# Designing a nanobody against antibiotic biosynthesis monooxygenase

The target is antibiotic biosynthesis monooxygenase.

Target sequence: MYAFTQDVPIDAAFYQRIIDGLGDDVPDGLISHLAFELPDGGLRYVDVWESEAHWDRFSEERLHPVVHPLLAELLGAAPPEPPRTELSAVDHWGATGRTRPVRAAGS

Starting nanobody, numbered sequentially along the chain: EVQLVESGGGLVQPGRSLTLSCAASGFISEFPFLGWYRQAPGKQRELVAAIMGSSTFYADSVKGRFTISRDNAKNSIYLQMNSLRPEDTALYYCAAANFSKMKIYWGQGTQVTVSS

Co-folded model of the target and the binder:
């Protein structure tokens, strides 16, 4: 399990342009994606993925091909994404039940 | 809408420092992206440094030598340029962008020439 938060300096309108570009297919290995408006502007993502490798593949193969052209159109460049803050999952509950995170226990 | 005016350019010797300033007519606090670009003769304009929310970006060619900063009270953006090299010679532009409108605003530019 790979979980993180990420604060991005975009608004919901720009986020929707990204979502429109990604299409309807749920990314392989995505467990949860939440996007929240912050009081002082920007968005906070809270993501949970089956693995960092699933995130890396999605980021490179699907997300960057959508985001980089939008940034290039607006800014003439695609600056690196803001830093992610990795989280250690303790527990996870969903509407269909509780899912215990995979731990590197005894492992 | 914002108007941006750069200043502080000039002719300097390699290894010296310059500080560029960008005065804005509108509130820079309303812009999630503030940046400095440069364009050398015959080349495309390139992003040199930016403030994006709480993050900063620097092009690899200037990292460790240039520092972008902002002063919301003075409504100004700065670029501190240290250890200048001849390849830093360019017209430098200040920019501010609005993501929701997909709009970027440019200054007129200030010339920096690094030559012995």
């Amino acid at each position: 399990m790979y979980a993180f938060t990420q604060d991005v300096p975009i608004d919901a309108a720009f986020y929707q342009r990204i979502i429109d570009g990604l299409g309807d297919d749920v990314p392989d290995g995505l467990i949860s994606h939440l996007a929240f408006e912050l009081p002082d502007g920007g968005l906070r993502y809270v993501d949970v993925w089956e693995s960092e490798a699933h995130w890396d593949r999605f980021s490179e193969e699907r997300l960057h091909p959508v985001v980089h052209p939008l940034l290039a159109e607006l800014l003439g460049a695609a600056p690196p994404e803001p830093p992610r803050t990795e989280l250690s999952a303790v527990d996870h509950w969903g509407a269909t039940g509780r899912t215990r995170p995979v731990r590197a226990a005894g492992s | 809408e914002v108007q941006l005016v750069e200043s502080g350019g000039g002719l300097v010797q390699p290894g010296r420092s310059l500080t560029l300033s960008c005065a804005a007519s509108g509130f820079i606090s309303e812009f999630p992206f503030l940046g400095w670009y440069r364009q050398a003769p015959g080349k495309q304009r390139e992003l040199v440094a930016a403030i994006m929310g709480s993050s900063t970006f620097y092009a690899d060619s200037v990292k460790g030598r240039f520092t972008i900063s902002r002063d919301n009270a003075k409504n100004s953006i700065y670029l501190q340029m240290n250890s200048l090299r001849p390849e830093d010679t360019a017209l430098y532009y200040c920019a501010a962008a609005n993501f929701s409108k997909m709009k970027i605003y440019w200054g007129q530019g200030t010339q920096v020439t690094v030559s012995s």

All structures and binding outcomes here are computed predictions, not measurements.

## Design 1: methionine 52 to valine, serine 55 to tryptophan, phenylalanine 99 to tyrosine

In the starting binder, Met52 rests against target Pro9 and Pro79, Ser55 grazes target Pro82 and Pro83, and Phe99 meets target Phe14 and Leu74. The substitutions are expected to leave binding about as it is, so the start remains the current lead.

Trp55 covers target Pro79 through Pro83, and Tyr99 adds target Pro9, Ile10 and Leu75. Losses may offset these gains: the shorter Val52 gives up target Pro79.

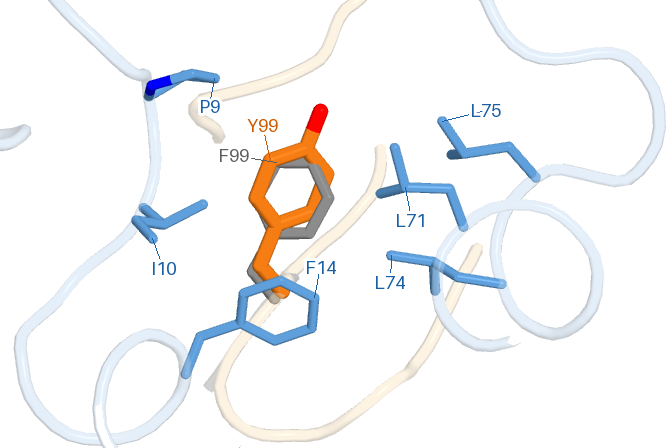
Phenylalanine 99 to tyrosine near target Phe14 and Leu74, with the old side chain gray, the new one orange and target residues blue. Here and below, any dashes link polar atoms that lie close in one sampled model; some don't hold up in repeat predictions, and the text doesn't count them.

## Design 2: methionine 102 to isoleucine, lysine 103 to leucine

Binder Met102 lies against target Phe14, Arg17, Glu73 and Leu74, all in helices, while Lys103 skims target Leu74. The computed verdict is strongly detrimental, and the lead stands.

No reliable binding arrangement emerges. Branched isoleucine may fit less well than flexible methionine, but neither substitution is tested alone.

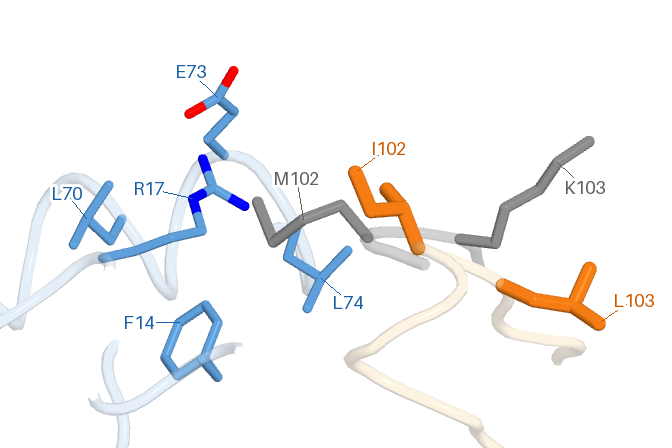
Methionine 102 to isoleucine and lysine 103 to leucine, with target Phe14, Arg17 and Leu74.

## Design 3: methionine 52 to aspartate, methionine 102 to phenylalanine

Binder Met52 contacts the target's loop prolines, and Met102 its helices. Built from the current lead, this variant is predicted to be much the weaker binder and is dropped.

Its placement is uncertain. A charge beside nonpolar prolines could be costly, as could a rigid ring at binder position 102.

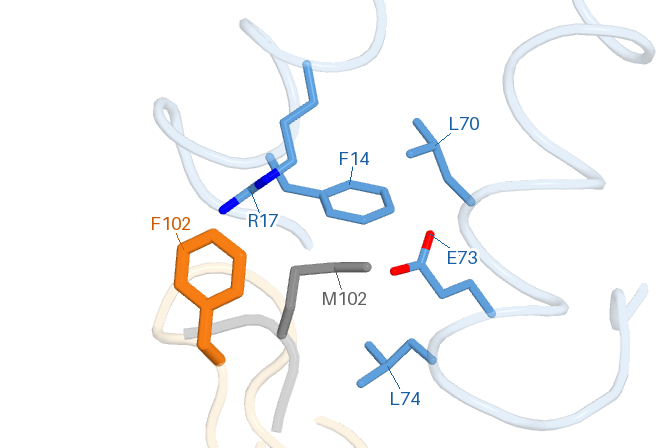
Methionine 102 to phenylalanine, overlaid on the lead's pose near target Phe14 and Leu74.

## Design 4: proline 32 to asparagine, serine 55 to tyrosine, isoleucine 104 to leucine

Binder Pro32 brushes target Pro9, Ser55 grazes target Pro82 and Pro83, and Ile104 rests on target Leu75. With these substitutions, binding should persist largely unchanged, so the lead stays.

Tyr55 covers target Glu81 through Pro83 and Leu104 keeps target Leu75, but binder Ala97 loses target Leu74, perhaps cancelling any gain.

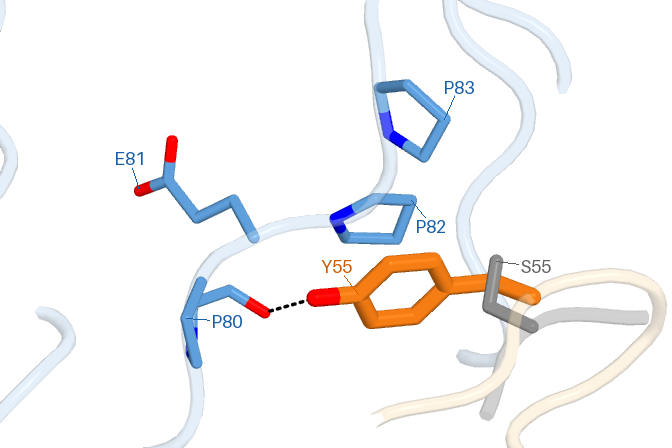
Serine 55 to tyrosine beside target Glu81, Pro82 and Pro83.

## Design 5: proline 32 to arginine, serine 55 to asparagine, phenylalanine 99 to lysine

Binder Pro32 and Ser55 make only glancing contacts, whereas Phe99 presses against target Phe14 and Leu74. The substitutions are expected to weaken binding greatly and are discarded.

No dependable complex is predicted. One plausible cause is lysine's charge entering a hydrophobic patch.

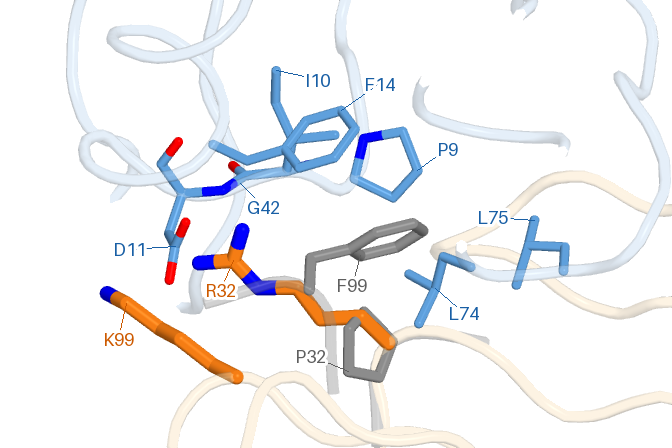
Phenylalanine 99 to lysine and proline 32 to arginine, overlaid on the lead's pose with target Pro9, Phe14 and Leu74.

## Design 6: threonine 56 to isoleucine, phenylalanine 57 to tyrosine

Binder Thr56 has no lasting target contact, and Phe57 lies on target Pro79 and Pro80. The predicted effect is inconsequential, leaving the lead in place.

Ile56 also finds no partner, while Tyr57 keeps only target Pro80. The retained ring probably does much the same job.

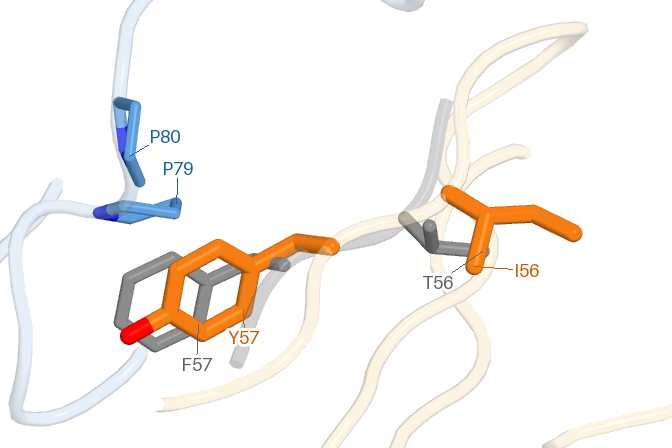
Phenylalanine 57 to tyrosine and threonine 56 to isoleucine, with target Pro79 and Pro80.

## Design 7: phenylalanine 57 to tyrosine, serine 100 to asparagine, lysine 103 to tyrosine

Binder Phe57 meets target Pro79 and Pro80, Ser100 hydrogen-bonds to target Asp11, and Lys103 skims target Leu74. The variant is modelled as a far weaker binder than the current lead and is set aside.

It cannot be placed reliably. Since Tyr57 is tolerated in design 6, suspicion falls on binder Asn100 or Tyr103.

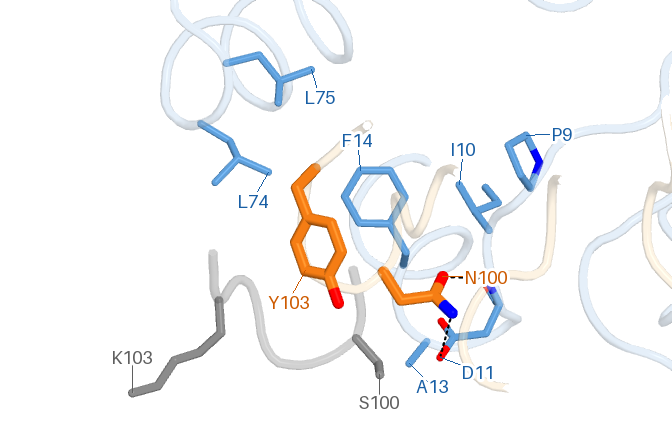
Serine 100 to asparagine and lysine 103 to tyrosine, with target Asp11, Phe14 and Leu74.

## Design 8: phenylalanine 33 to arginine, serine 100 to tyrosine, isoleucine 104 to valine

Binder Phe33 and Ile104 both contact target Leu75, and Ser100 bonds to target Asp11. When all three are replaced, binding should weaken sharply, so the lead holds.

The geometry is unresolved. Charge beside target Leu75 or crowding near target Asp11 could be responsible.

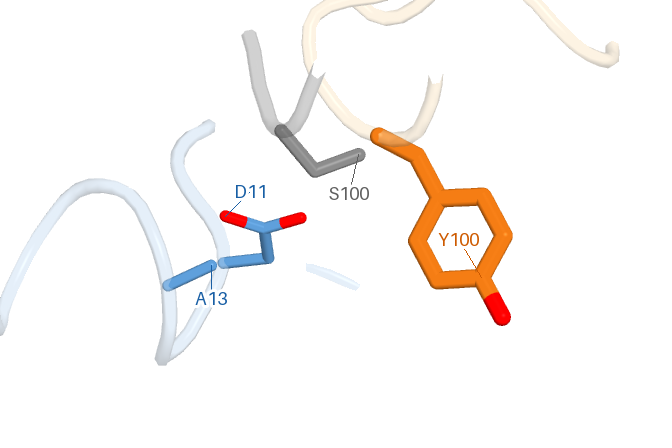
Serine 100 to tyrosine, overlaid on the lead's pose beside target Asp11 and Ala13.

## Design 9: serine 55 to phenylalanine, methionine 102 to tryptophan

Binder Ser55 hardly reaches target Pro82 and Pro83, while Met102 sits against the target helices. The pair is expected to improve binding, and this design becomes the current lead.

Phe55 settles on target Pro82. Trp102 keeps methionine's partners, adds target Leu70 and hydrogen-bonds to target Glu73. Either ring may help by burying more surface.

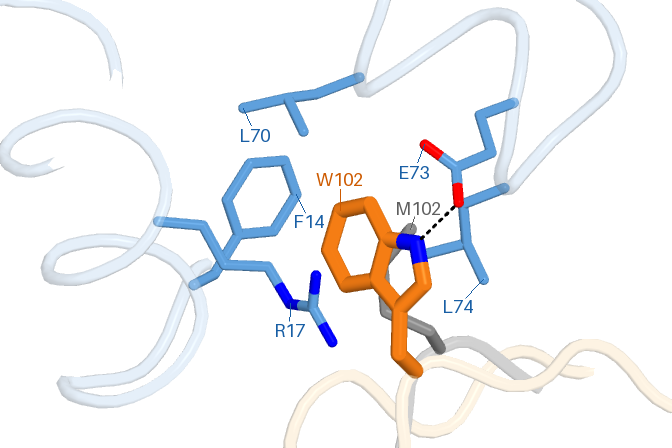
Methionine 102 to tryptophan among target Phe14, Arg17, Leu70, Glu73 and Leu74.

## Design 10: proline 32 to asparagine, phenylalanine 57 to tyrosine

In the new lead, binder Pro32 brushes target Pro9 and Phe57 rests on target Pro80. The computed verdict is beneficial, and both substitutions join the lead.

Asn32 grazes target Asp11, and Tyr57 keeps target Pro80. These contacts do not explain the gain. Both substitutions appear in earlier neutral designs, so context may matter.

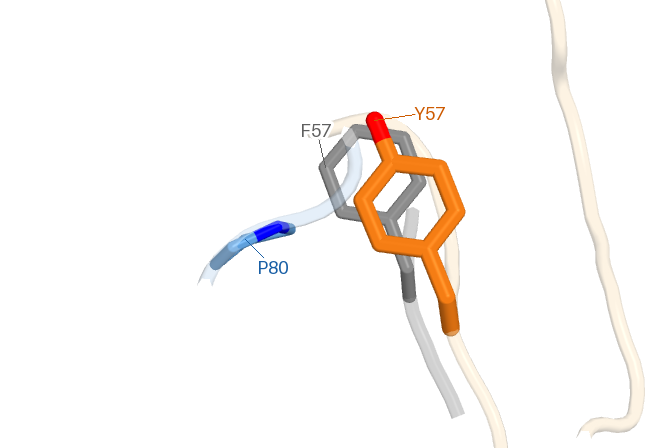
Phenylalanine 57 to tyrosine beside target Pro80.

## Design 11: tryptophan 102 to serine, isoleucine 104 to threonine

Binder Trp102 spans the target's helical patch, and Ile104 touches target Leu75. Derived from the current lead, this variant is predicted to bind more weakly and is not kept.

Ser102 hydrogen-bonds to target Arg17, and Thr104 to the backbone of target Leu74. These bonds apparently cannot repay the lost hydrophobic packing.

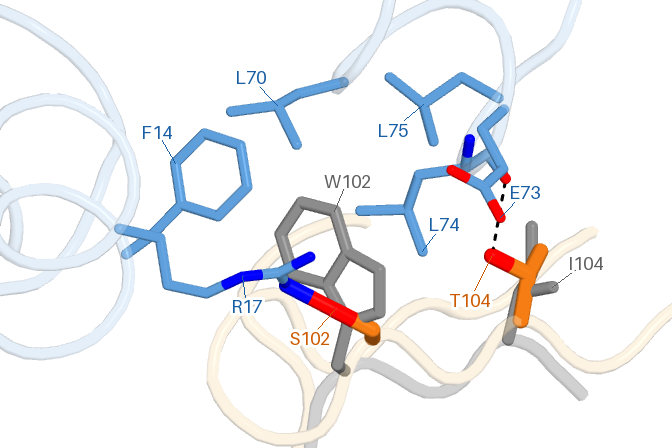
Tryptophan 102 to serine and isoleucine 104 to threonine, with target Arg17, Leu74 and Leu75.

## Design 12: phenylalanine 99 to isoleucine, tryptophan 102 to glutamate

Binder Phe99 now contacts target Ile10, Asp11, Phe14 and Leu74, sharing the last two with binder Trp102. With both replaced, binding should weaken, so the lead is unchanged.

Ile99 retains only target Phe14 and Leu74. Glu102 forms a salt bridge with target Arg17 but loses target Leu70, Glu73 and Leu74. Reduced packing probably outweighs the charge pairing.

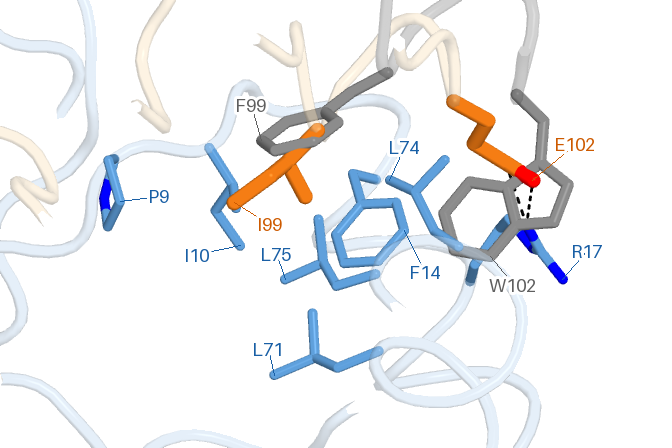
Phenylalanine 99 to isoleucine and tryptophan 102 to glutamate, with target Phe14, Arg17 and Leu74.

## Design 13: glutamate 30 to arginine, serine 100 to glycine, tryptophan 102 to methionine

Binder Glu30 has no steady target partner, Ser100 bonds to target Asp11, and Trp102 covers the helical patch. The substitutions are expected to improve binding, and all three enter the lead.

The Gly100 backbone hydrogen-bonds to target Asp11 and Arg17. Met102 keeps tryptophan's packing partners, and binder Phe99 gains target Leu71 and Leu75. Glycine may let the loop seat closer, although Arg30, despite making no steady contact, could also contribute.

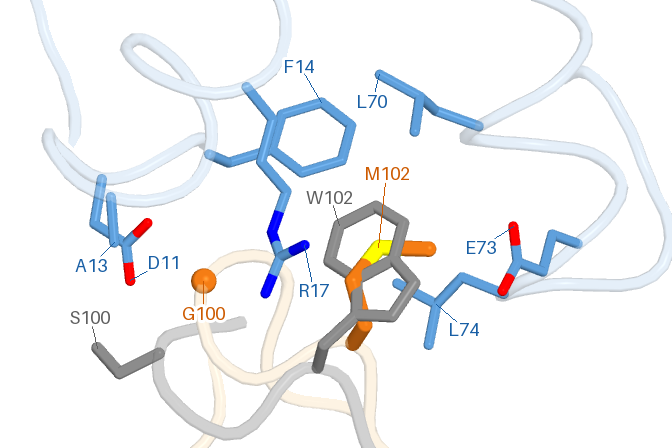
Tryptophan 102 to methionine and serine 100 to glycine, with target Asp11, Phe14 and Arg17.

## Design 14: phenylalanine 55 to tyrosine, glycine 100 to tyrosine, methionine 102 to tryptophan

Binder Phe55 lies on target Pro82 and Pro83, Gly100 bonds to target Asp11 and Arg17, and Met102 covers the helical patch. The predicted effect is severely detrimental, and the lead stands.

Tyr55 keeps only target Pro82, Tyr100 loses the backbone bonds, and binder Phe99 releases target Leu71 and Leu75. Trp102 recovers its earlier contacts, so bulk at position 100 seems the likeliest cause.

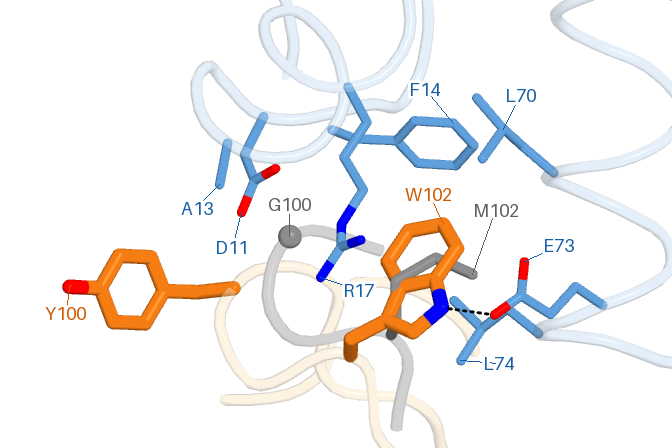
Methionine 102 to tryptophan and glycine 100 to tyrosine, with target Asp11, Ala13, Arg17 and Glu73.

## Design 15: phenylalanine 33 to tyrosine, methionine 102 to glutamine

Binder Phe33 touches target Leu75, and Met102 meets target Phe14, Arg17, Leu70, Glu73 and Leu74. Against the current lead, this variant is computed to be much the weaker binder and is dropped.

Tyr33 keeps target Leu75, but Gln102 retains only target Arg17, with a hydrogen bond. Though similar to methionine in length, glutamine is probably too polar here.

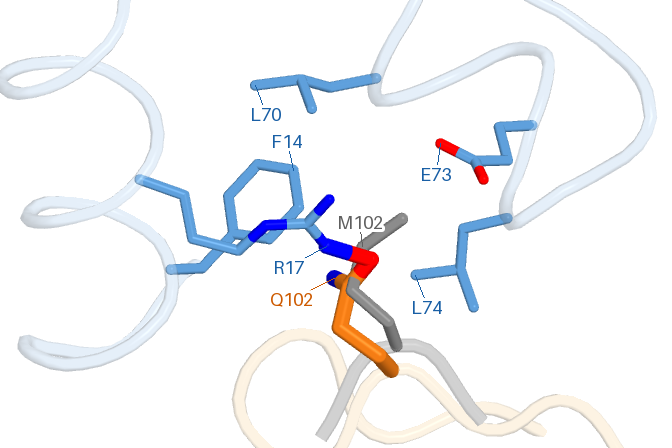
Methionine 102 to glutamine near target Phe14, Arg17 and Leu74.

## Design 16: phenylalanine 33 to tyrosine, isoleucine 104 to threonine

Binder Phe33 contacts target Leu75, and Ile104 contacts target Leu74 and Leu75. When both are substituted, binding should stay about the same, so the lead remains.

Tyr33 adds target Pro79, while Thr104 trades packing for a hydrogen bond to the backbone of target Leu74. This tolerance suggests that position 102 drives the losses in designs 11 and 15.

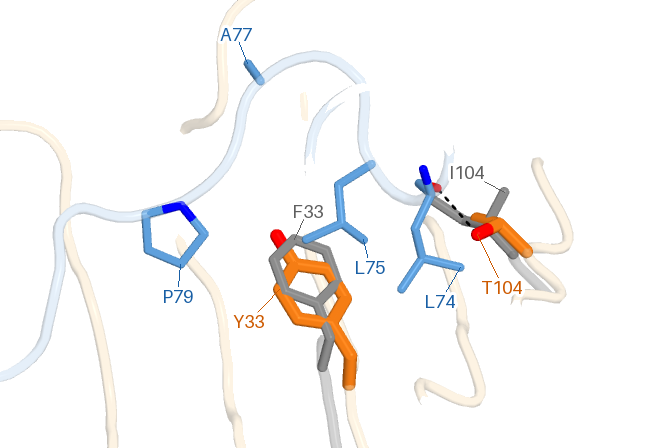
Phenylalanine 33 to tyrosine and isoleucine 104 to threonine, with target Leu74, Leu75 and Pro79.

## What this target wants from a binder

Design 13 is the best overall, with a confidently modelled interface and far better predicted binding than the start. It carries glutamate 30 to arginine, proline 32 to asparagine, serine 55 to phenylalanine, phenylalanine 57 to tyrosine and serine 100 to glycine.

Final sequence: EVQLVESGGGLVQPGRSLTLSCAASGFISRFNFLGWYRQAPGKQRELVAAIMGSFTYYADSVKGRFTISRDNAKNSIYLQMNSLRPEDTALYYCAAANFGKMKIYWGQGTQVTVSS

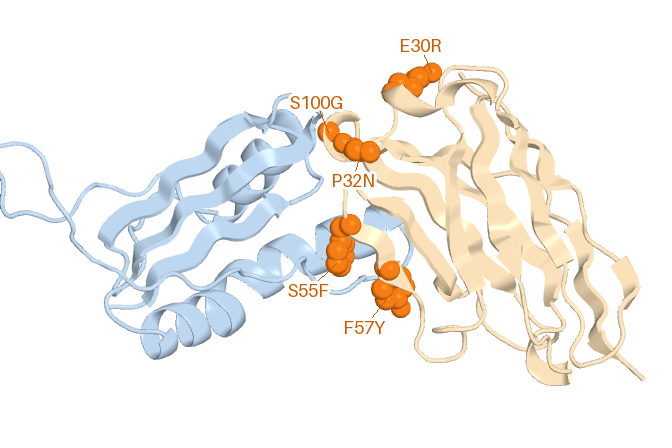
The final complex, with the target pale blue, the binder pale orange and side chains that differ from the start as orange spheres.

The predictions favor hydrophobic cover for the target's helical patch around Phe14 and Leu74, supplied by an aromatic ring at binder position 99 and methionine or tryptophan at 102. Between them, they favor a small residue at 100, particularly glycine, whose backbone reaches target Asp11 and Arg17.

Binder Phe33, Tyr37 and Ile104 surround target Leu75, with some room for variation at 33 and 104. The target's proline-rich loops suit nonpolar binder residues at 47 and 52 and aromatic rings at 55 and 57.

Substitutions are tested in groups, so individual roles remain inferences. Still, the predictions disfavor designs with polar residues at binder position 102, bulk at 100, or charge at 33, 52 or 99. Even designs with isoleucine or phenylalanine at 102 fare poorly, suggesting that shape matters alongside hydrophobicity.